# Editing a nanobody against a Bathyarchaeota CARD domain-containing protein

The target is a CARD domain-containing protein, possibly a single domain of it, from unclassified Candidatus Bathyarchaeota.

Target sequence: MARGERRRLLEGIVVLIRDTTWKCGRVERTVLEFLRNDIKGRGRARIKDMLERLEADGHKRSEFLDAIKRLEKRRIVKIMMPDSA

Starting nanobody, numbered sequentially like the target: DVQLVESGGGLVQPGGSLRLSCAYSGSIINIIDVDWYRQAPGKERELVAGIKRNVFSDADSTNYADSVKGRFTISRDSAKNTVYLQMNSLKPEDTAVYYCNARNRLSLSPENYWGQGTQVTVSS

Backbone model:
């Protein structure tokens, strides 16, 4: 994933499309749990907020973003950008 | 909701040992960070020890207040949803009500959950 794409992703919102943990690793399951714990019940969370909660920086941030992209590729989640409404 | 129940407090002589338990139940399932605090009469509640799971390595890390390092050990039994505080070489200064505090690291809620506390008294 390109560096510019990662920076732009930090502003994105992850939305749960299909609630499954089949063949998901630990970081992917972490993303899914955040979405399940959405207090408004919409199955969504800001990537920035999740990273801050986990205190993820450096390589941990990259792992988290890569996990989100893998979930998106499998159509388990989708990523919405703030101005795409 | 999350419920926390502390147990294991009591009266013990200086140099003695106690093991406190913090059993948690309710809606929190996955990643629970747990801290032990204590509050002596007339003093502010202070952090004693904490245990948190590193989401990226699936390992626990621990931290301790300087005043208890080498004497207290925090640990977790995930199968029993319980965190322990083993307290050795107890001193009169350790006398306090001990509280556990938990938060779900995989929730964006700002909520912390507190137990009712358990009294520890170290006296001759």
């Amino acid at each position: 994933m390109a560096r510019g794409e990662r920076r732009r992703l930090l502003e994105g919102i992850v939305v749960l499309i299909r609630d499954t943990t089949w063949k998901c690793g630990r970081v992917e399951r972490t993303v899914l749990e955040f979405l399940r714990n959405d207090i408004k019940g919409r199955g969504r969370a800001r990537i920035k907020d999740m990273l801050e909660r986990l205190e993820a920086d450096g390589h941990k941030r990259s792992e988290f973003l890569d996990a989100i992209k893998r979930l998106e590729k499998r159509r388990i989640v989708k990523i919405m950008m703030p101005d795409s409404a | 909701d999350v419920q926390l129940v502390e147990s294991g407090g009591g009266l013990v002589q200086p140099g003695g040992s106690l093991r406190l338990s913090c059993a948690y139940s309710g809606s929190i399932i996955n990643i629970i960070d747990v801290d032990w605090y204590r509050q002596a009469p007339g003093k502010e509640r202070e952090l004693v020890a904490g245990i948190k799971r590193n989401v990226f390595s699936d390992a626990d890390s621990t931290n301790y207040a300087d005043s208890v390092k080498g004497r207290f050990t925090i640990s977790r039994d995930s199968a029993k949803n319980t965190v322990y505080l083993q307290m050795n070489s107890l001193k009169p200064e350790d006398t306090a009500v001990y509280y556990c505090n938990a938060r779900n690291r995989l929730s964006l809620s700002p909520e912390n959950y507190w137990g009712q506390g358990t009294q520890v008294t170290v006296s001759s």

Every structure here, and every gain, loss or tie, is computed rather than measured.

## Trial 1

Problem: The binder's V55, in CDR2, rests against target T30 and L54, and its S109, in CDR3, against target I39. What do V55W and S109W do?

Solution: The modelled interaction gets much weaker, and no reliable binding pose emerges. Tryptophan may be too bulky at one site or both. The starting design remains the incumbent, the best so far.

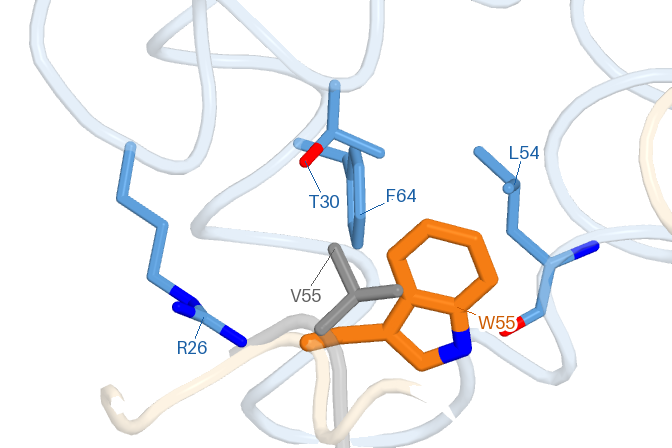
V55W with target R26, T30, L54 and F64, showing the old side chain in gray, the new one in orange and target residues in blue. Throughout, dashed lines are the polar contacts of just the one model drawn; the text goes by what most predictions agree on, which may be fewer bonds.

## Trial 2

Problem: Neither I31 nor D33, in the binder's CDR1, touches the target consistently. How do I31Y and D33S fare?

Solution: They strengthen the modelled interaction, and both enter the incumbent. Y31 grazes target R26, while S33 makes no lasting contact. Binder R103 now meets target R53, and binder N30 loses its hydrogen bond and packing with target E33. These shifts do not clearly explain the gain.

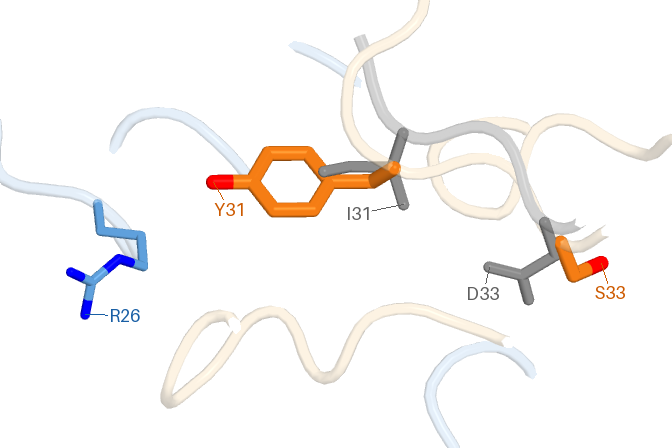
I31Y and D33S, shown with target R26.

## Trial 3

Problem: Binder S57, in CDR2, brushes target R26, and R105, in CDR3, hydrogen-bonds to the backbone of target L54. What follows from S57V and R105I?

Solution: The modelled interaction is about unchanged, so the incumbent stays. V57 has no persistent contact, and I105 only skims target F34, R53 and L54. The arginine's hydrogen bond appears dispensable.

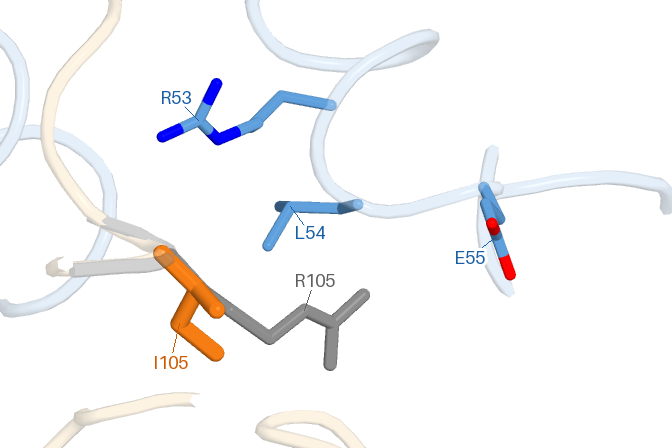
R105I beside target R53, L54 and E55.

## Trial 4

Problem: In CDR3, L106 lies against target E33 and F34, and its backbone hydrogen-bonds to target N37. Binder L108 contacts target F34, D49, M50 and R53. What happens with L106Y and L108D?

Solution: The modelled interaction becomes far weaker, with no dependable pose. Aspartate may put a charge in a partly greasy site near acidic target D49, or tyrosine may crowd its neighbors.

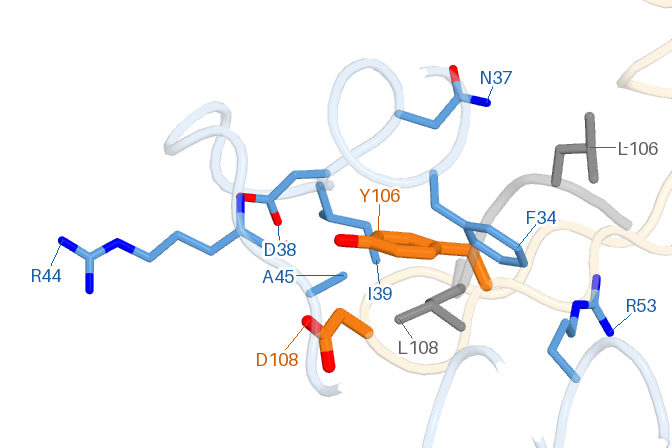
L106Y and L108D overlaid on the earlier pose, with target F34, N37, I39 and R53.

## Trial 5

Problem: Binder K52, in CDR2, forms a salt bridge with target E55, and binder S109 touches target I39. What is the effect of K52R and S109I?

Solution: The modelled interaction weakens. R52 keeps the salt bridge, I109 still meets target I39, and binder R105 adds a hydrogen bond to the backbone of target R53. The contacts do not account for the decline.

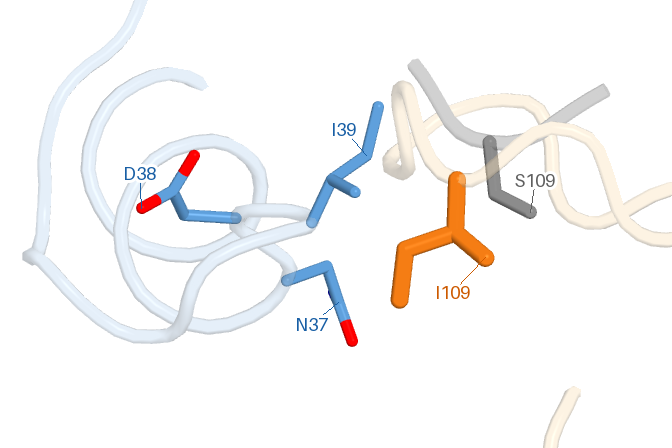
S109I near target N37, D38 and I39.

## Trial 6

Problem: In CDR3, the backbone of N104 hydrogen-bonds to target R53, while L106 contacts target E33, F34 and N37. What comes of N104W and L106I?

Solution: A much weaker modelled interaction results, and the nanobody cannot be placed with confidence. Both original residues bond through their backbones, so a large ring or a side chain branched near the backbone could disturb the loop's shape.

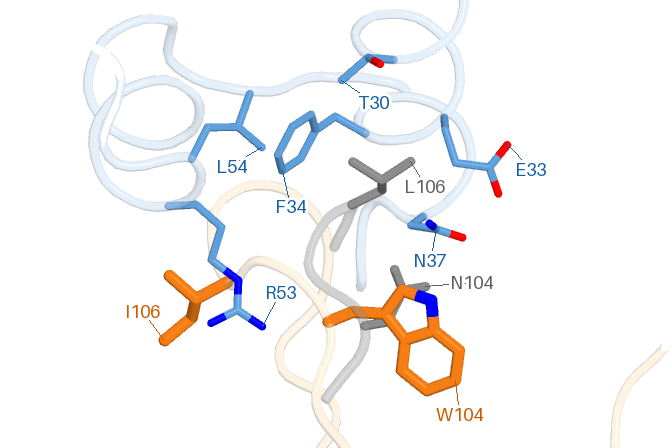
N104W and L106I laid onto the earlier pose, with target E33, F34, N37 and R53.

## Trial 7

Problem: Binder V55 leans on target L54, and binder L106 on target E33 and F34. How does the design respond to V55I and L106F?

Solution: Its modelled interaction weakens sharply, leaving no trustworthy pose. Both edits stay hydrophobic but add volume, which suggests limited room at one or both sites.

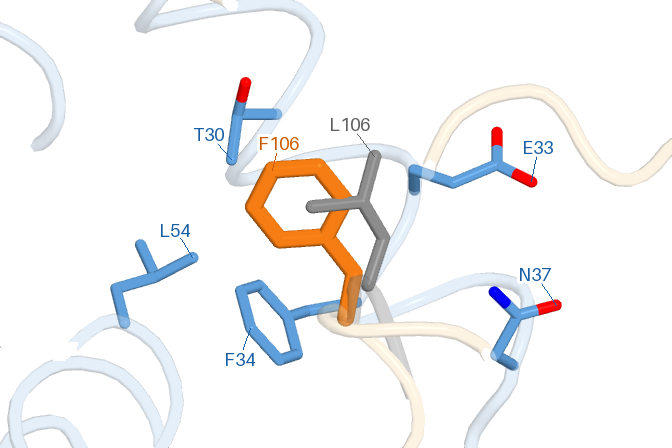
L106F superimposed on the earlier pose, among target T30, E33, F34, N37 and L54.

## Trial 8

Problem: D58, in CDR2, forms a salt bridge with target R26. S107, in CDR3, touches target N37 and bonds through its backbone to target R53. What do D58N and S107D change?

Solution: They make the modelled interaction far weaker, and the pose is uncertain. Asparagine lacks the charge for a salt bridge, and aspartate may fit poorly where a small neutral serine sits. Either could be responsible.

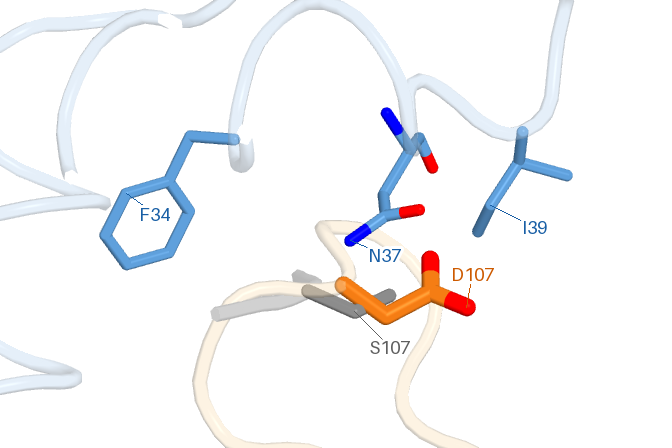
S107D overlaid on the earlier pose, with target F34, N37 and I39.

## Trial 9

Problem: Binder N104 makes a backbone hydrogen bond to target R53, and binder L108 nestles among target F34, D49, M50 and R53. Where do N104Q and L108M lead?

Solution: The modelled interaction is much weaker, without a reliable pose. Both edits roughly preserve chemistry while lengthening the side chain, so exact shape probably matters in this part of CDR3.

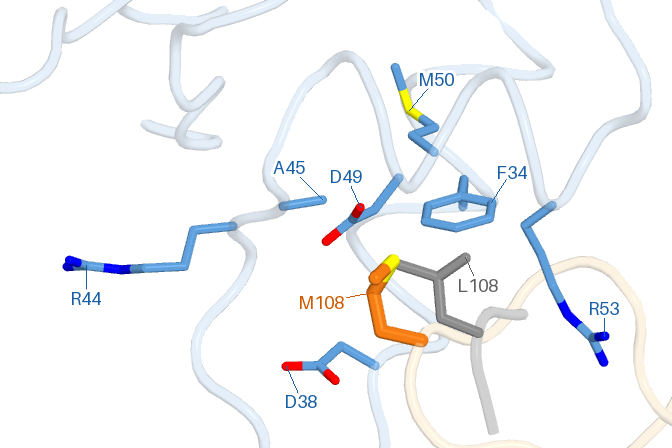
L108M among target F34, D49, M50 and R53.

## Trial 10

Problem: Binder V55 touches target L54, and binder D58 pairs with target R26. What results from V55D and D58E?

Solution: The modelled interaction weakens greatly, and no convincing pose remains. A charge against target L54 is plausibly costly, though the longer glutamate could also upset the CDR2 loop.

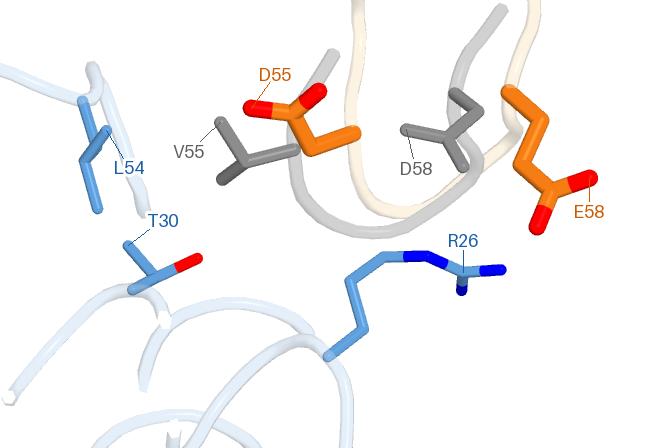
V55D and D58E laid onto the earlier pose, with target R26, T30 and L54.

## Trial 11

Problem: Binder L106 meets target E33, F34 and N37, and binder S109 meets target I39. How does L106F fare alongside S109R?

Solution: The modelled interaction gets weaker. F106 contacts target T30, E33 and L54, with backbone hydrogen bonds to target F34 and N37. R109 touches target I39 and bonds to the target backbone at N37 and D38. Binder L108 loses target M50, so the new contacts may come at a cost to the loop's fit.

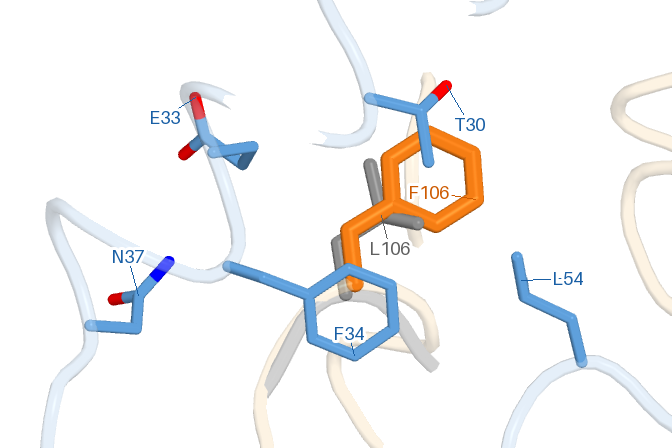
L106F with target T30, E33, F34, N37 and L54.

## Trial 12

Problem: Binder R105 bonds to the backbone of target L54, and binder L106 contacts target E33, F34 and N37. What do R105I and L106A do?

Solution: The modelled interaction grows stronger, and both edits join the incumbent. I105 makes only glancing contacts. A106 touches target E33 and makes backbone hydrogen bonds to target F34 and N37. Binder Y31 settles against target T30 and E33, although binder R103 loses target R53 and binder L108 loses target M50. Alanine may leave room for Y31, but this pair does not isolate its effect.

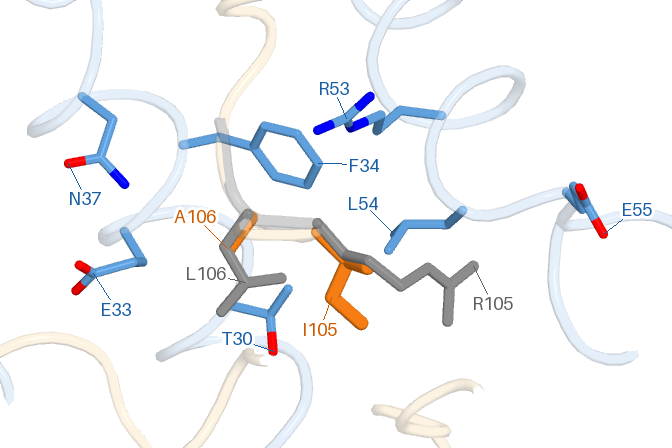
R105I and L106A with target T30, E33, F34, N37, R53 and L54.

## Trial 13

Problem: F56, in CDR2, sits among target V27, L54, A56, K60, E63 and F64. Binder S107 contacts target N37 and R53. What happens with F56L and S107F?

Solution: The modelled interaction turns far weaker, and placement becomes unreliable. Leucine may underfill the aromatic ring's pocket, while phenylalanine may be too large at 107.

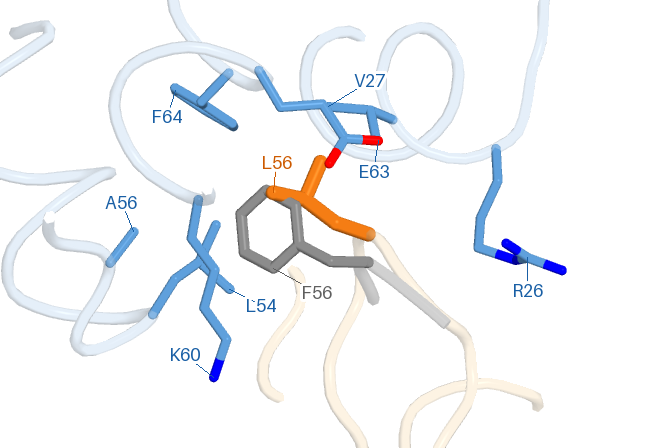
F56L superimposed on the earlier pose, with target V27, L54, A56, K60, E63 and F64.

## Trial 14

Problem: Binder Y31 rests on target T30 and E33, and binder S109 now only brushes target I39 and R53. What follows from Y31F and S109R?

Solution: The modelled interaction holds roughly level, and neither edit is kept. F31 retains both contacts and adds target R29, suggesting that the hydroxyl is unnecessary. R109 touches target N37 and I39 and bonds to the target backbone at N37 and D38. Binder N104 gains a hydrogen bond to target E33, while binder A106 loses its bond to target N37.

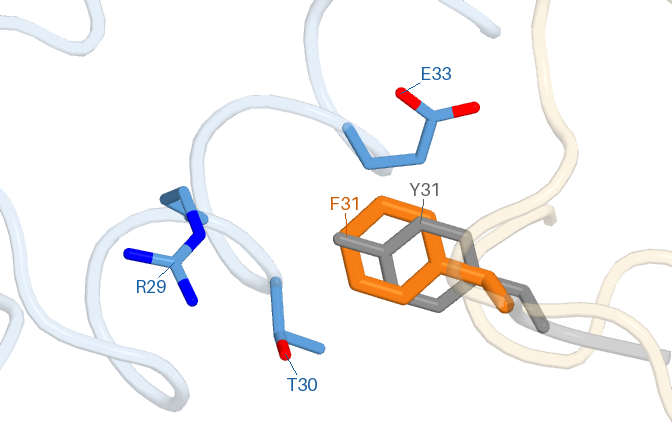
Y31F beside target R29, T30 and E33.

## Trial 15

Problem: Binder V55 lies against target T30 and L54, and binder S109 grazes target I39 and R53. What is the effect of V55I and S109G?

Solution: The modelled interaction is far weaker, with no dependable pose. Glycine could loosen CDR3, but every variant replacing V55 has ended this way, which points to a close fit around valine.

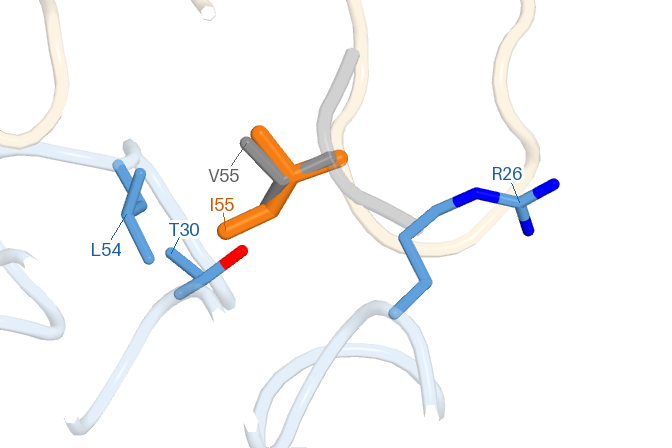
V55I overlaid on the earlier pose, with target R26, T30 and L54.

## Trial 16

Problem: Binder D58 forms its salt bridge with target R26, and binder A106 contacts target E33, F34 and N37. What comes of D58S and A106F?

Solution: They weaken the modelled interaction greatly. S58 only skims target R26. F106 presses against target T30, E33, F34 and N37 without alanine's backbone hydrogen bonds, though binder N104 and I105 each gain a bond. Binder Y31 loses target T30 and E33, and binder F56 loses target E63. The new ring may displace Y31.

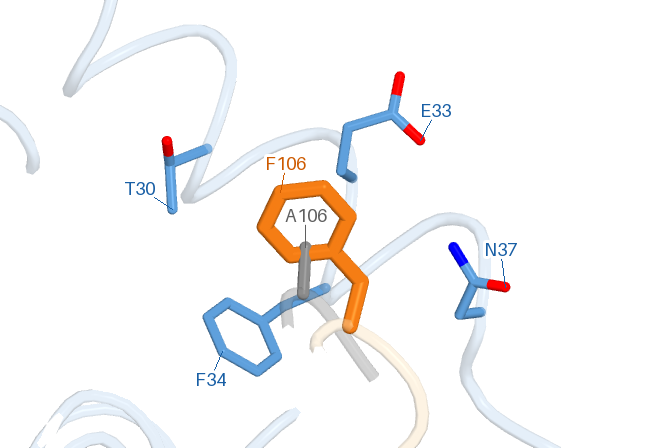
A106F among target T30, E33, F34 and N37.

## Trial 17

Problem: I28, in CDR1, lightly touches target E33, and binder S57 brushes target R26. How do I28G and S57V fare?

Solution: The modelled interaction gets stronger, and the incumbent takes both edits. G28 and V57 keep the same faint contacts, while binder D58 loses its salt bridge with target R26. The contacts leave the gain unexplained, though glycine might let CDR1 adopt a more comfortable shape.

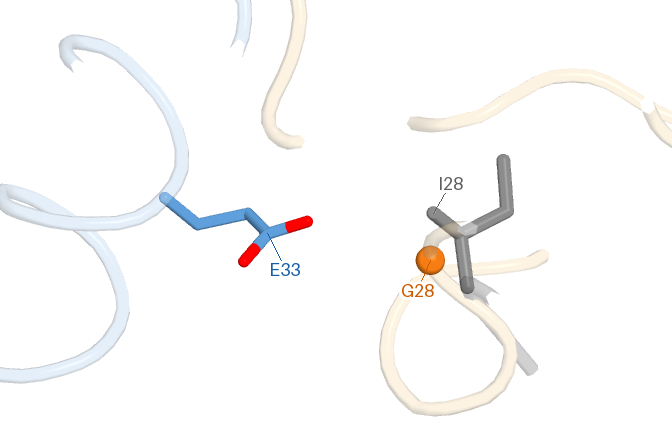
I28G near target E33.

## Trial 18

Problem: Binder A106 contacts target E33, F34 and N37, and binder S107 contacts target N37 and R53. What do A106M and S107Q change?

Solution: A weaker modelled interaction follows. M106 meets target F34 and N37 and bonds backbone to backbone with target D38. Q107 touches target D38 and hydrogen-bonds to target N37 and R53. Binder Y31 trades target T30 for N37, and binder F56 trades target V27 and E63 for E55. The longer side chains seem to shift the whole nanobody.

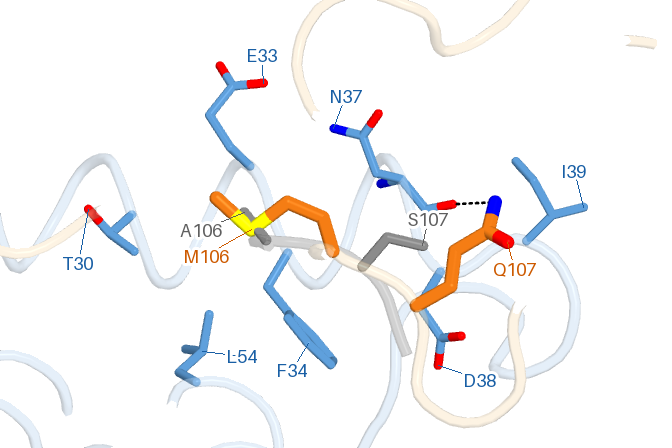
A106M and S107Q with target E33, F34, N37, D38 and I39.

## Trial 19

Problem: Binder Y31 lies on target T30 and E33, and binder A106 contacts target E33, F34 and N37. What happens when Y31I and A106L restore the starting residues?

Solution: The modelled interaction becomes much weaker, so the incumbent stands. I31 has no lasting contact, L106 keeps alanine's contacts and adds target T30, and binder D58 touches target R26. This fits the idea that a ring at 31 and a small residue at 106 work together.

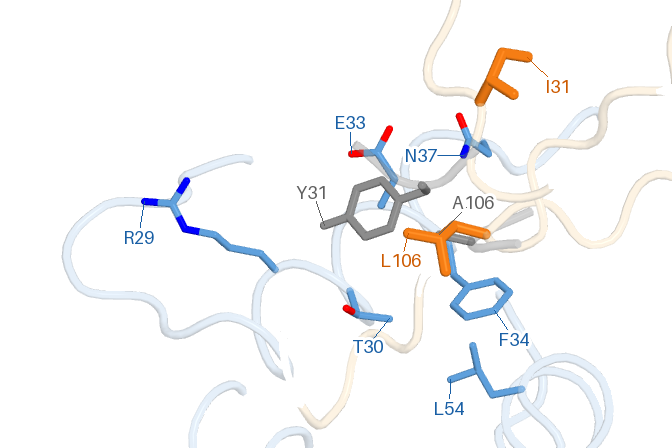
Y31I and A106L with target R29, T30, E33, F34 and N37.

## What this target wants from a binder

The best design overall comes from trial 17: DVQLVESGGGLVQPGGSLRLSCAYSGSGINYISVDWYRQAPGKERELVAGIKRNVFVDADSTNYADSVKGRFTISRDSAKNTVYLQMNSLKPEDTAVYYCNARNIASLSPENYWGQGTQVTVSS

It carries I28G, I31Y, D33S, S57V, R105I and L106A. Its modelled interaction is far stronger than the starting design's, and its interface is predicted with confidence.

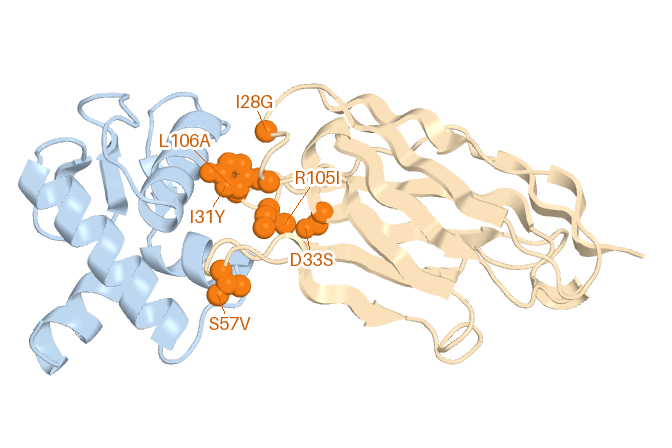
The final complex, with the target in pale blue, the binder in pale orange and side chains that differ from the start as orange spheres.

Because edits come in pairs, preferences at single positions are inferences. In CDR2, the predictions favor compact, hydrophobic V55 against target T30 and L54, and aromatic F56 in the pocket that includes target V27, L54 and F64. In CDR1, they favor an aromatic ring at 31 over target T30 and E33.

In CDR3, they favor a small alanine at 106, with its backbone bonded to target N37. N104 and S107 hold target R53 through their backbones, and L108 supplies hydrophobic packing against target F34, D49 and R53.

The predictions argue against added bulk at binder positions 55, 104, 106 and 107, and against negative charge at 55, 107 and 108. Larger residues at 109 bring no predicted gain in the pairs tried, even when they add hydrogen bonds. Binder D58 is safest retained, since every variant replacing it fares far worse, although the best design lacks its salt bridge.